Mutating an antibody Fv against a DUF1858 protein

The starting design was an antibody Fv seated on a mostly helical face of a DUF1858 domain-containing protein from Aquificaceae. All structures and effects described here came from computed predictions, with nothing measured.

Target: MAAVMRFSEDMPLTTLLEIAPECEEILMNYGLKKIKEDGVYEIVVPRLTIKGFITLMNLKEEQKEELVSKLEEIYNKKLSGG

Starting design: VH: EVQLVESGGGLVQPGGSLRLSCAASGYTISDSQMNWVRQAPGKGLEWVGRINAETGSTQYSGKFKGRFTISADTSKNTAYLQMNSLRAEDTAVYYCARGNRKRFAALDVWGQGTLVTVSS VL: DIQMTQSPSSLSASVGDRVTITCRSSQSILQSIFDDLFEWYQQKPGKAPKLLIYKASSLQSGVPSRFSGSGSGTDFTLTISSLQPEDFATYYCFQFNIGSSTFGQGTKVEIK

Predicted complex (target, then binder):
């Protein structure tokens, strides 16, 4: 990719996972596991932003803050090379 | 060639049980979802439920109140519909249909159906 | 479960006519994310249904181009631009949802 995208809750999940694949395991703990078990991962994930995922999973504020913090940390580490 | 063949239909008394089979060939059922759809004589299509055969995860229409259970045996490439506490209104042709992941879970392959008749 | 209402329930038409069938879904909070997971099926007497349109407007392989689908949100349309003798059948809309899925009640297309 030629351009650097800043972390945002409006970021598509596919973009997040392309740059920082480790985020997938975090998302699994917040509800993505059920989506994958149901066999609809390839239908659902391309349609979601991080905010969309939070809404779909009906995450409460505490869970949202925890999830976003974890994703942002991993993502920013990937952008810094580390 | 992808094919689905339902079997196990027949005549059963009210309150009885019946297990339908959906044997798949030409693809591996763990690669997609398997759906059950029924059609009462002269009536429309009604979605019963589906299974991801890879994981065993299922979803059902709420209309059946837990009387029907969908399962799969990947070693036999076959899905099943267990029907319990059968009622006259369950009389229908039962189809299985593949939900194609690359077609956004669209039901792109159907069996020819098996008739279940619930009558005393 | 989401409810799907087709209109009309039946219609009579002649070969060559343009036929339009509509389907309206009930709404849910998450419906707009998945509103294009919408399909049209054709069924002839004594036969299994056949997929015509998936993802609201994509034509299934082997289906003639006279069939088209359109719509978004809660309102969807199947159009047959020039009805042929083999098109006399019953048509069903279908919407995929994560927890459950639902067929419309069907629209029977009969020869006038």
């Amino acid at each position: 990719m030629a351009a650097v995208m800043r972390f945002s809750e409006d970021m598509p999940l596919t973009t997040l996972l392309e740059i920082a694949p480790e985020c997938e395991e975090i998302l699994m703990n917040y509800g993505l596991k059920k989506i994958k078990e149901d066999g609809v991962y390839e239908i659902v994930v391309p349609r979601l932003t991080i905010k969309g995922f939070i809404t779909l999973m009906n995450l409460k504020e505490e869970q949202k803050e925890e999830l976003v913090s974890k994703l942002e940390e991993i993502y920013n580490k990937k952008l810094s090379g580390g | 060639e992808v094919q689905l063949v339902e079997s196990g239909g027949g005549l059963v008394q009210p309150g009885g049980s019946l297990r339908l089979s959906c044997a798949a060939s030409g693809y591996t059922i763990s690669d997609s979802q398997m759906n059950w759809v029924r059609q009462a004589p002269g009536k429309g299509l009604e979605w019963v439920g589906r299974i991801n055969a890879e994981t065993g995860s299922t979803q059902y229409s709420g209309k059946f109140k837990g009387r029907f259970t969908i399962s799969a045996d990947t070693s036999k490439n076959t899905a099943y519909l267990q029907m319990n506490s059968l009622r006259a209104e369950d009389t229908a042709v039962y189809y299985c249909a593949r939900g194609n992941r690359k077609r956004f879970a669209a039901l792109d392959v159907w069996g020819q159906g098996t008739l279940v008749t619930v009558s005393s | 479960d989401i409810q799907m209402t087709q209109s009309p329930s039946s219609l009579s038409a002649s070969v060559g006519d343009r036929v339009t069938i509509t389907c309206r879904s009930s709404q849910s909070i998450l419906q707009s994310i998945f509103d294009d997971l919408f399909e049209w099926y054709q069924q002839k007497p004594g036969k299994a249904p056949k997929l015509l349109i998936y993802k609201a407007s994509s034509l299934q392989s082997g289906v003639p181009s006279r069939f088209s689908g359109s719509g978004s949100g809660t309102d969807f349309t199947l159009t047959i631009s020039s009805l042929q003798p083999e098109d006399f059948a019953t048509y069903y809309c279908f919407q995929f949802n994560i927890g459950s899925s639902t067929f419309g009640q069907g629209t029977k297309v009969e020869i006038k």

Numbering is sequential along each chain. Binder residues are marked heavy or light, and unmarked residues belong to the target.

The heavy chain supplied hydrogen bonds: heavy N52 and T55 to the backbone of E37, heavy S57 and Q59 to D38, and heavy Q33 to the D38 backbone. The light chain's CDR-L1 and CDR-L3 covered a hydrophobic patch comprising I35, V40, I43, V44, L48 and L56. Target R47 formed a salt bridge with light D36 but also lay near the positive charge of light K55.

1. Heavy R103L with heavy A105L was predicted to stabilize the complex relative to the start. In CDR-H3, the alanine had only grazed I43, whereas heavy L105 packed against V40 and I43, and heavy F104 also reached I43. Heavy 103 made no steady contact in either form. Fuller coverage of the hydrophobic patch seemed the likely reason, although the mutations were not separated. This design became the reference, the base for subsequent mutation and comparison.

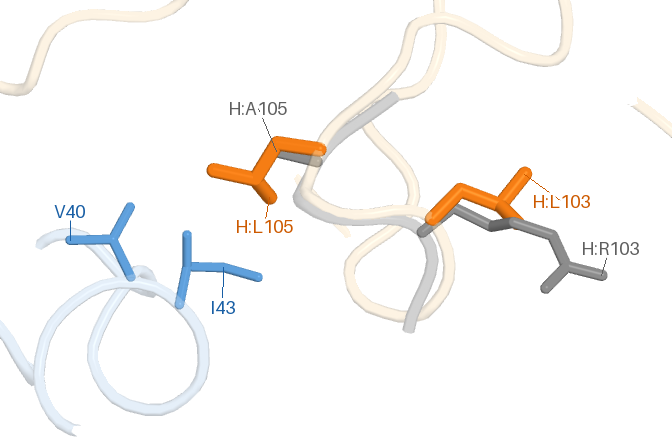
Heavy A105L and R103L are shown with target V40 and I43, with old side chains gray, new ones orange and target residues blue. Each close-up shows one of several predicted models, with close polar atoms joined by dashes; the text goes by what most predictions agree on, which may be fewer bonds.

2. Heavy R101G greatly weakened predicted binding. This CDR-H3 arginine had hydrogen-bonded to the backbone of G39, in a target loop. Glycine made no steady contact, and heavy F104 also left I43. Removing the side chain probably cost an anchor and may have loosened CDR-H3, and the reference kept its arginine.

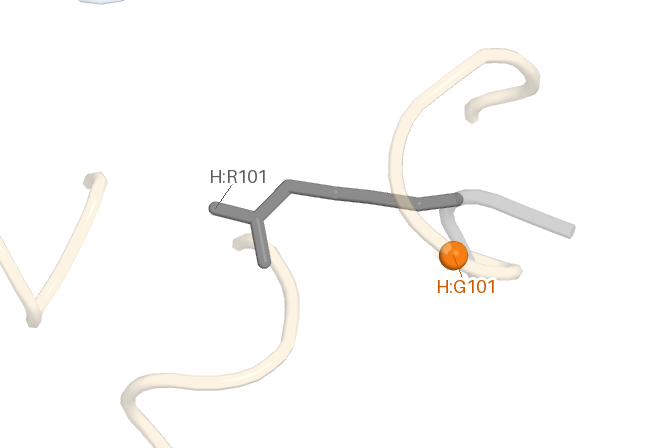
Heavy R101G is shown with the old binder laid onto the new pose.

3. With heavy Q33L, the target was expected to be held more tightly. This CDR-H1 position gave up its hydrogen bond to the D38 backbone for a leucine that merely brushed D38, G39 and V40. Heavy R101 gained packing against G39, while heavy F104 lost I43. These contacts did not clearly explain the gain. The mutation was carried into the reference.

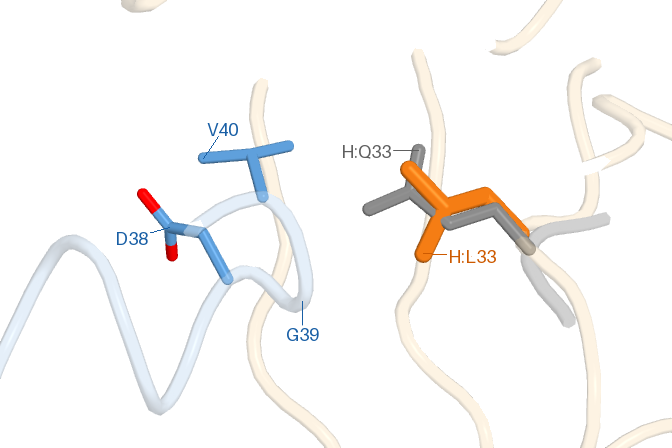
Heavy Q33L is shown with target D38, G39 and V40.

4. Once heavy Q59H and light F96Y were introduced, the modelled interaction persisted essentially unaltered. Histidine preserved the glutamine's hydrogen bond and packing with D38. In CDR-L3, tyrosine only skimmed V40, where phenylalanine had rested on V40 and I43, yet the pair carried no evident cost. Neither mutation was kept.

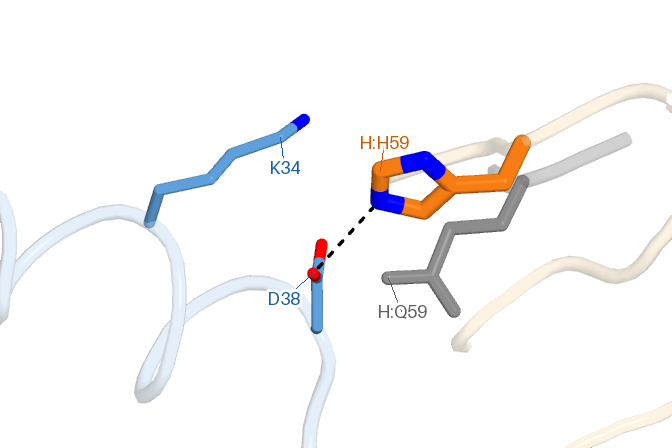
Heavy Q59H is shown with target K34 and D38.

5. The predicted affinity conferred by heavy L33R with light L30I trailed that of the reference by a wide margin. Heavy L33 had lain beside D38, G39 and V40, and light L30 against L56. The mutant could not be placed reliably on the target, so its contacts offered no explanation and neither mutation could be singled out. Both were dropped.

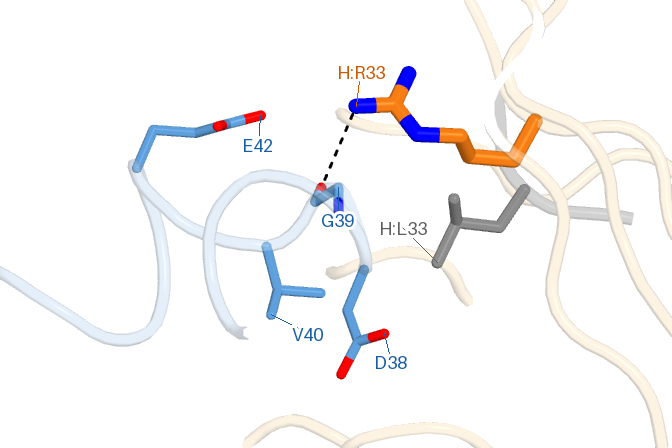
Heavy L33R is shown with target D38, G39, V40 and E42.

6. Light F34A with light D36G left the computed stability of the complex about unchanged. CDR-L1 lost both its aromatic packing against V44 and R47 and its salt bridge to R47. However, light S32 gained backbone-mediated hydrogen bonds with R47, and light L30 reached G52, suggesting that the loop could compensate by settling differently. The reference stood.

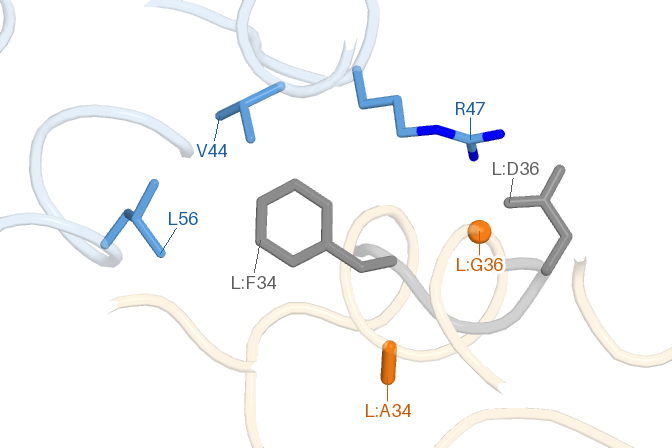
Light F34A and D36G are shown with target V44, R47 and L56.

7. Heavy L33S with heavy N52H sharply weakened modelled binding. Serine lost the leucine's glancing contacts. In CDR-H2, histidine lay against D38 and G39 but lacked the asparagine's hydrogen bond to the E37 backbone. Heavy S57 also lost a bond to K34, and heavy Q59 and R101 lost packing. The bulkier ring may have disrupted this polar network, though the serine could have contributed. The pair was discarded.

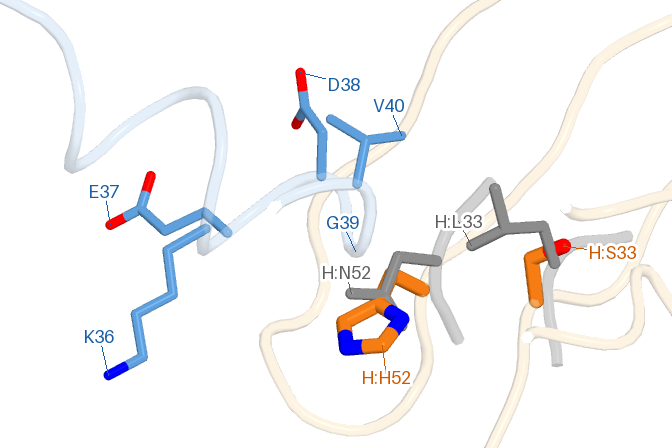
Heavy N52H and L33S are shown with target K36 through V40.

8. With light L30F and light L37I, the target was predicted to be held about as tightly as before. Light F30 kept the contact with L56 and added T55, while light I37 met I43 and R47 as leucine had. Both CDR-L1 sites seemed to accept another hydrophobic shape, but the reference was retained.

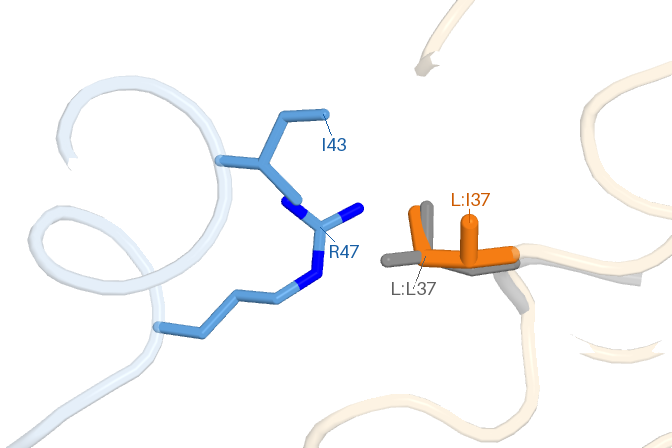
Light L37I is shown with target I43 and R47.

9. Once heavy L105I was introduced, the computed interaction stayed much the same. Isoleucine, which branches nearer the backbone, only grazed V40 and I43, and heavy R101 lost its packing against G39. New contacts from light I33 to R47 and light F34 to L56 may have offset this. Leucine stayed in the reference.

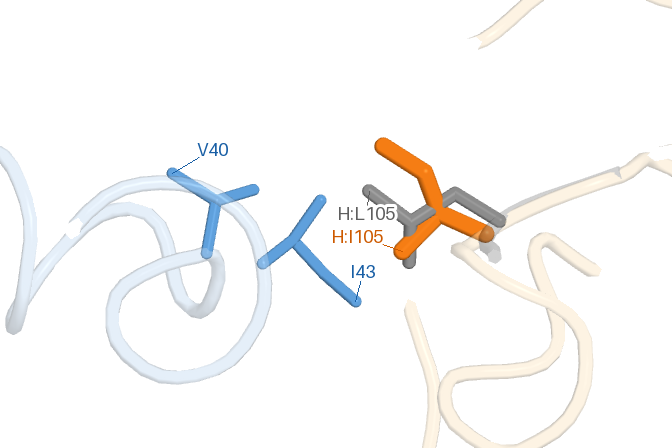
Heavy L105I is shown with target V40 and I43.

10. The predicted affinity conferred by light I98V with light G99F exceeded that of the reference. In CDR-L3, valine preserved the contacts with V44 and L56, while phenylalanine covered I35 and L56 where glycine had made no steady contact. Heavy T58 gained a backbone hydrogen bond to K34, heavy F104 regained I43, and light I33 met R47. Burial of more hydrophobic surface by the ring was a plausible cause, though it was never tested alone. Both mutations entered the reference.

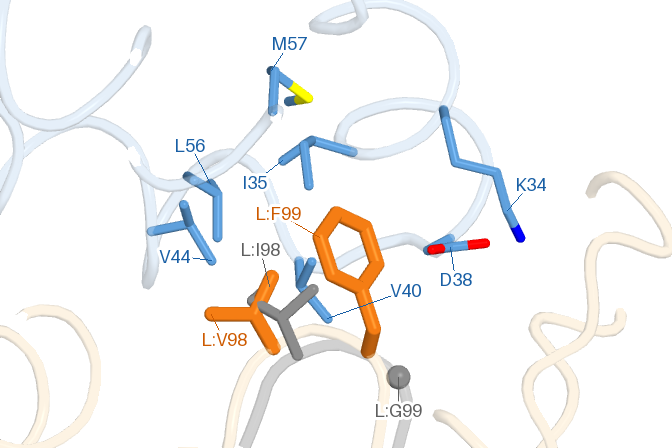
Light I98V and G99F are shown with target residues including K34, I35, V44 and L56.

11. Light F34Y with light V98L was predicted to destabilize the complex. Light F34 had packed against V44, R47 and L48, whereas tyrosine only brushed R47 and L56. Light L98 kept L56 but traded V44 for I35, and heavy T58 lost its bond to K34. Since removing the light F34 ring had been tolerated in round 6, lost aromatic packing alone was an incomplete explanation. Neither mutation was adopted.

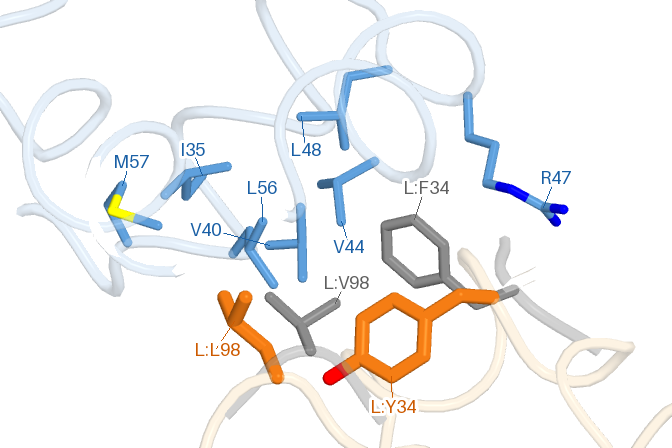
Light V98L and F34Y are shown with target residues including I35, V44, R47, L48 and L56.

12. Heavy L33Q with heavy Q59H had no appreciable effect on predicted binding. Glutamine restored the hydrogen bond to the D38 backbone, while histidine still bonded to D38 but no longer packed against it. Heavy F104 lost I43. The advantage of leucine in round 3 may therefore have depended on its surroundings, or been balanced here by the second mutation. The reference was unchanged.

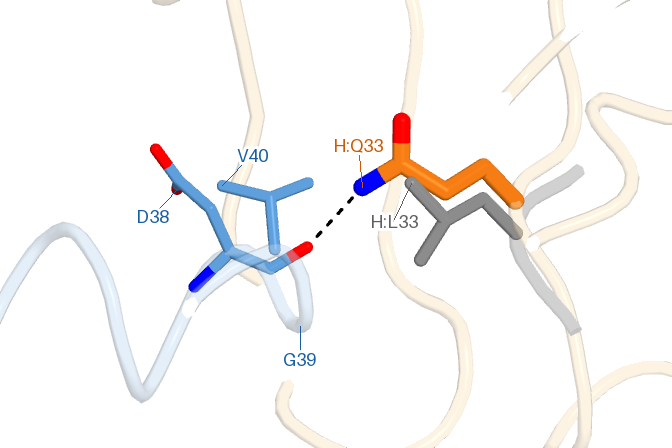
Heavy L33Q is shown with target D38, G39 and V40.

13. With light S32N and light D35S, the target was expected to be held about equally tightly. Neither CDR-L1 position engaged the target steadily before or after, which fitted the result, and the only addition was heavy N52 against G39. The mutations were not carried forward.

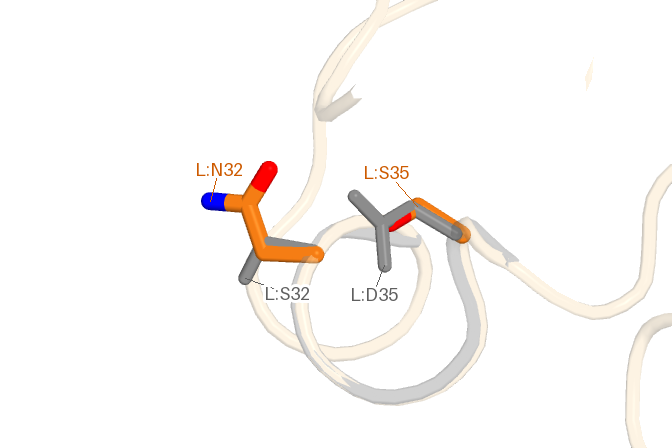
Light S32N and D35S are shown in close-up.

14. Once heavy S57K was introduced, the modelled interaction remained about as strong. Lysine stayed against E37 but lost the serine's hydrogen bonds to K34 and D38, and heavy T58 lost its bond to K34. A new salt bridge from heavy R101 to E42, along with light F99 reaching K34, may have compensated. Serine was retained.

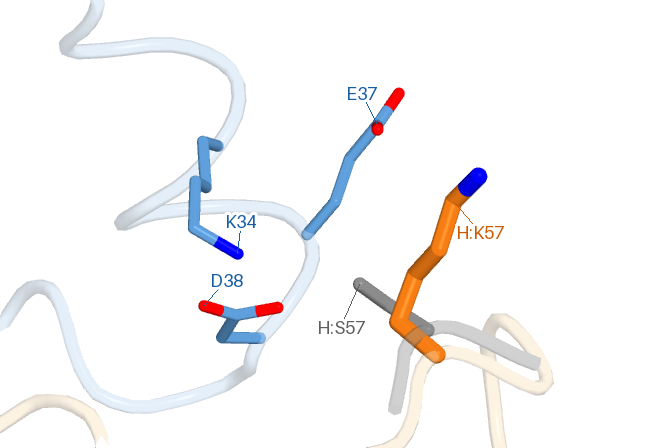
Heavy S57K is shown with target K34, E37 and D38.

15. The computed affinity conferred by heavy T58Y with light L37Y roughly equalled that of the reference. Heavy 58 still bonded to K34 through its backbone, an interaction that need not depend on the side chain. Light Y37 covered I43 and R47 as leucine had. Nearby contacts were both gained and lost, and the pair was not kept.

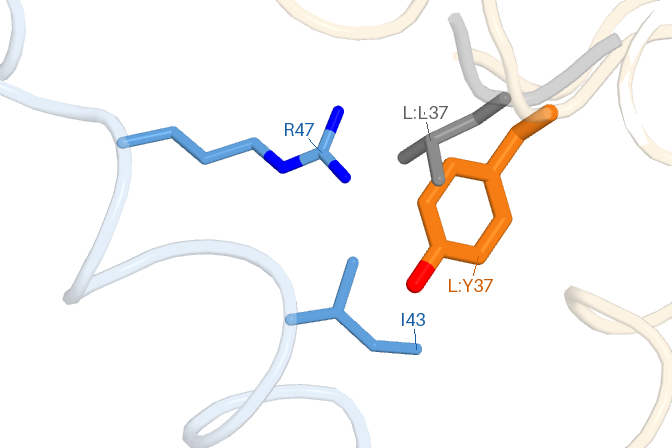
Light L37Y is shown with target I43 and R47.

16. Light F96M destabilized the predicted complex. The CDR-L3 phenylalanine had rested on V40 and V44, whereas methionine found no steady contact, and packing against G39, R47 and L48 was lost elsewhere. Given the tolerance of tyrosine in round 4, a rigid aromatic ring seemed to support this region better than a flexible chain. Phenylalanine stayed.

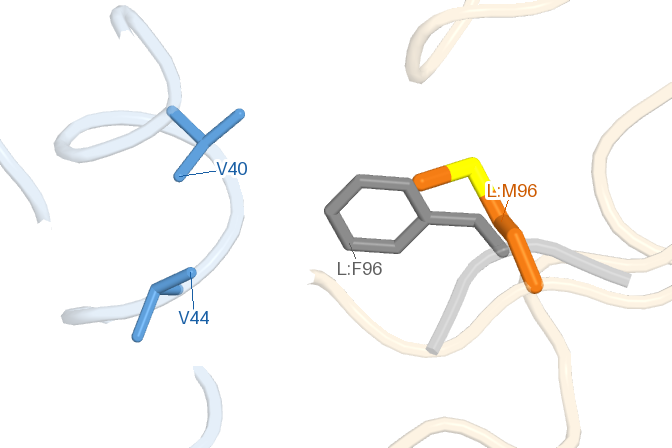
Light F96M is shown with target V40 and V44.

The best design was the reference established in round 10, carrying heavy Q33L, R103L and A105L with light I98V and G99F. It was predicted to bind far better than the start, and its interface was modelled with confidence.

Final design: VH: EVQLVESGGGLVQPGGSLRLSCAASGYTISDSLMNWVRQAPGKGLEWVGRINAETGSTQYSGKFKGRFTISADTSKNTAYLQMNSLRAEDTAVYYCARGNRKLFLALDVWGQGTLVTVSS VL: DIQMTQSPSSLSASVGDRVTITCRSSQSILQSIFDDLFEWYQQKPGKAPKLLIYKASSLQSGVPSRFSGSGSGTDFTLTISSLQPEDFATYYCFQFNVFSSTFGQGTKVEIK

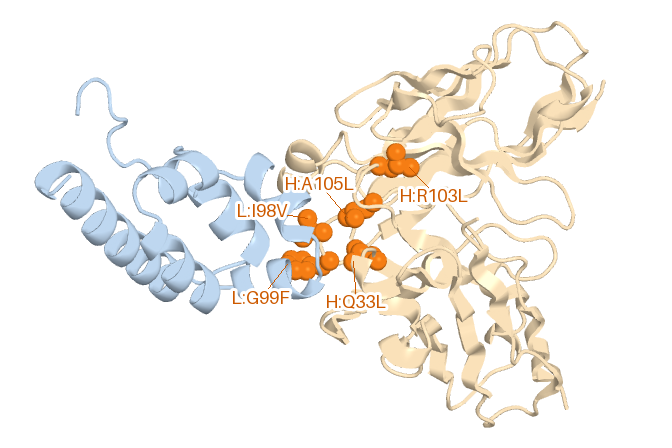
The whole final complex is shown with the target pale blue, the binder pale orange and side chains that differ from the start as orange spheres.

The predictions favored a polar grip on target E37, D38 and G39 beside broad coverage of the hydrophobic patch. On the polar side, that meant arginine at heavy 101 to reach the G39 backbone, and compact hydrogen-bonding residues such as heavy N52 and T55 at the E37 backbone, with more latitude at heavy 57 to 59. Over the patch, they favored leucine or isoleucine at heavy 105 near V40 and I43, an aromatic ring at light 96, and the light V98 and F99 pair across I35, V44 and L56. CDR-L1 around R47 was comparatively forgiving, even of losing its salt bridge, and heavy 33 accepted leucine or, in one combination, glutamine.

The predictions argued against glycine at heavy 101 and methionine at light 96. They also disfavored, as pairs, heavy L33R with light L30I, heavy L33S with heavy N52H, and light F34Y with light V98L.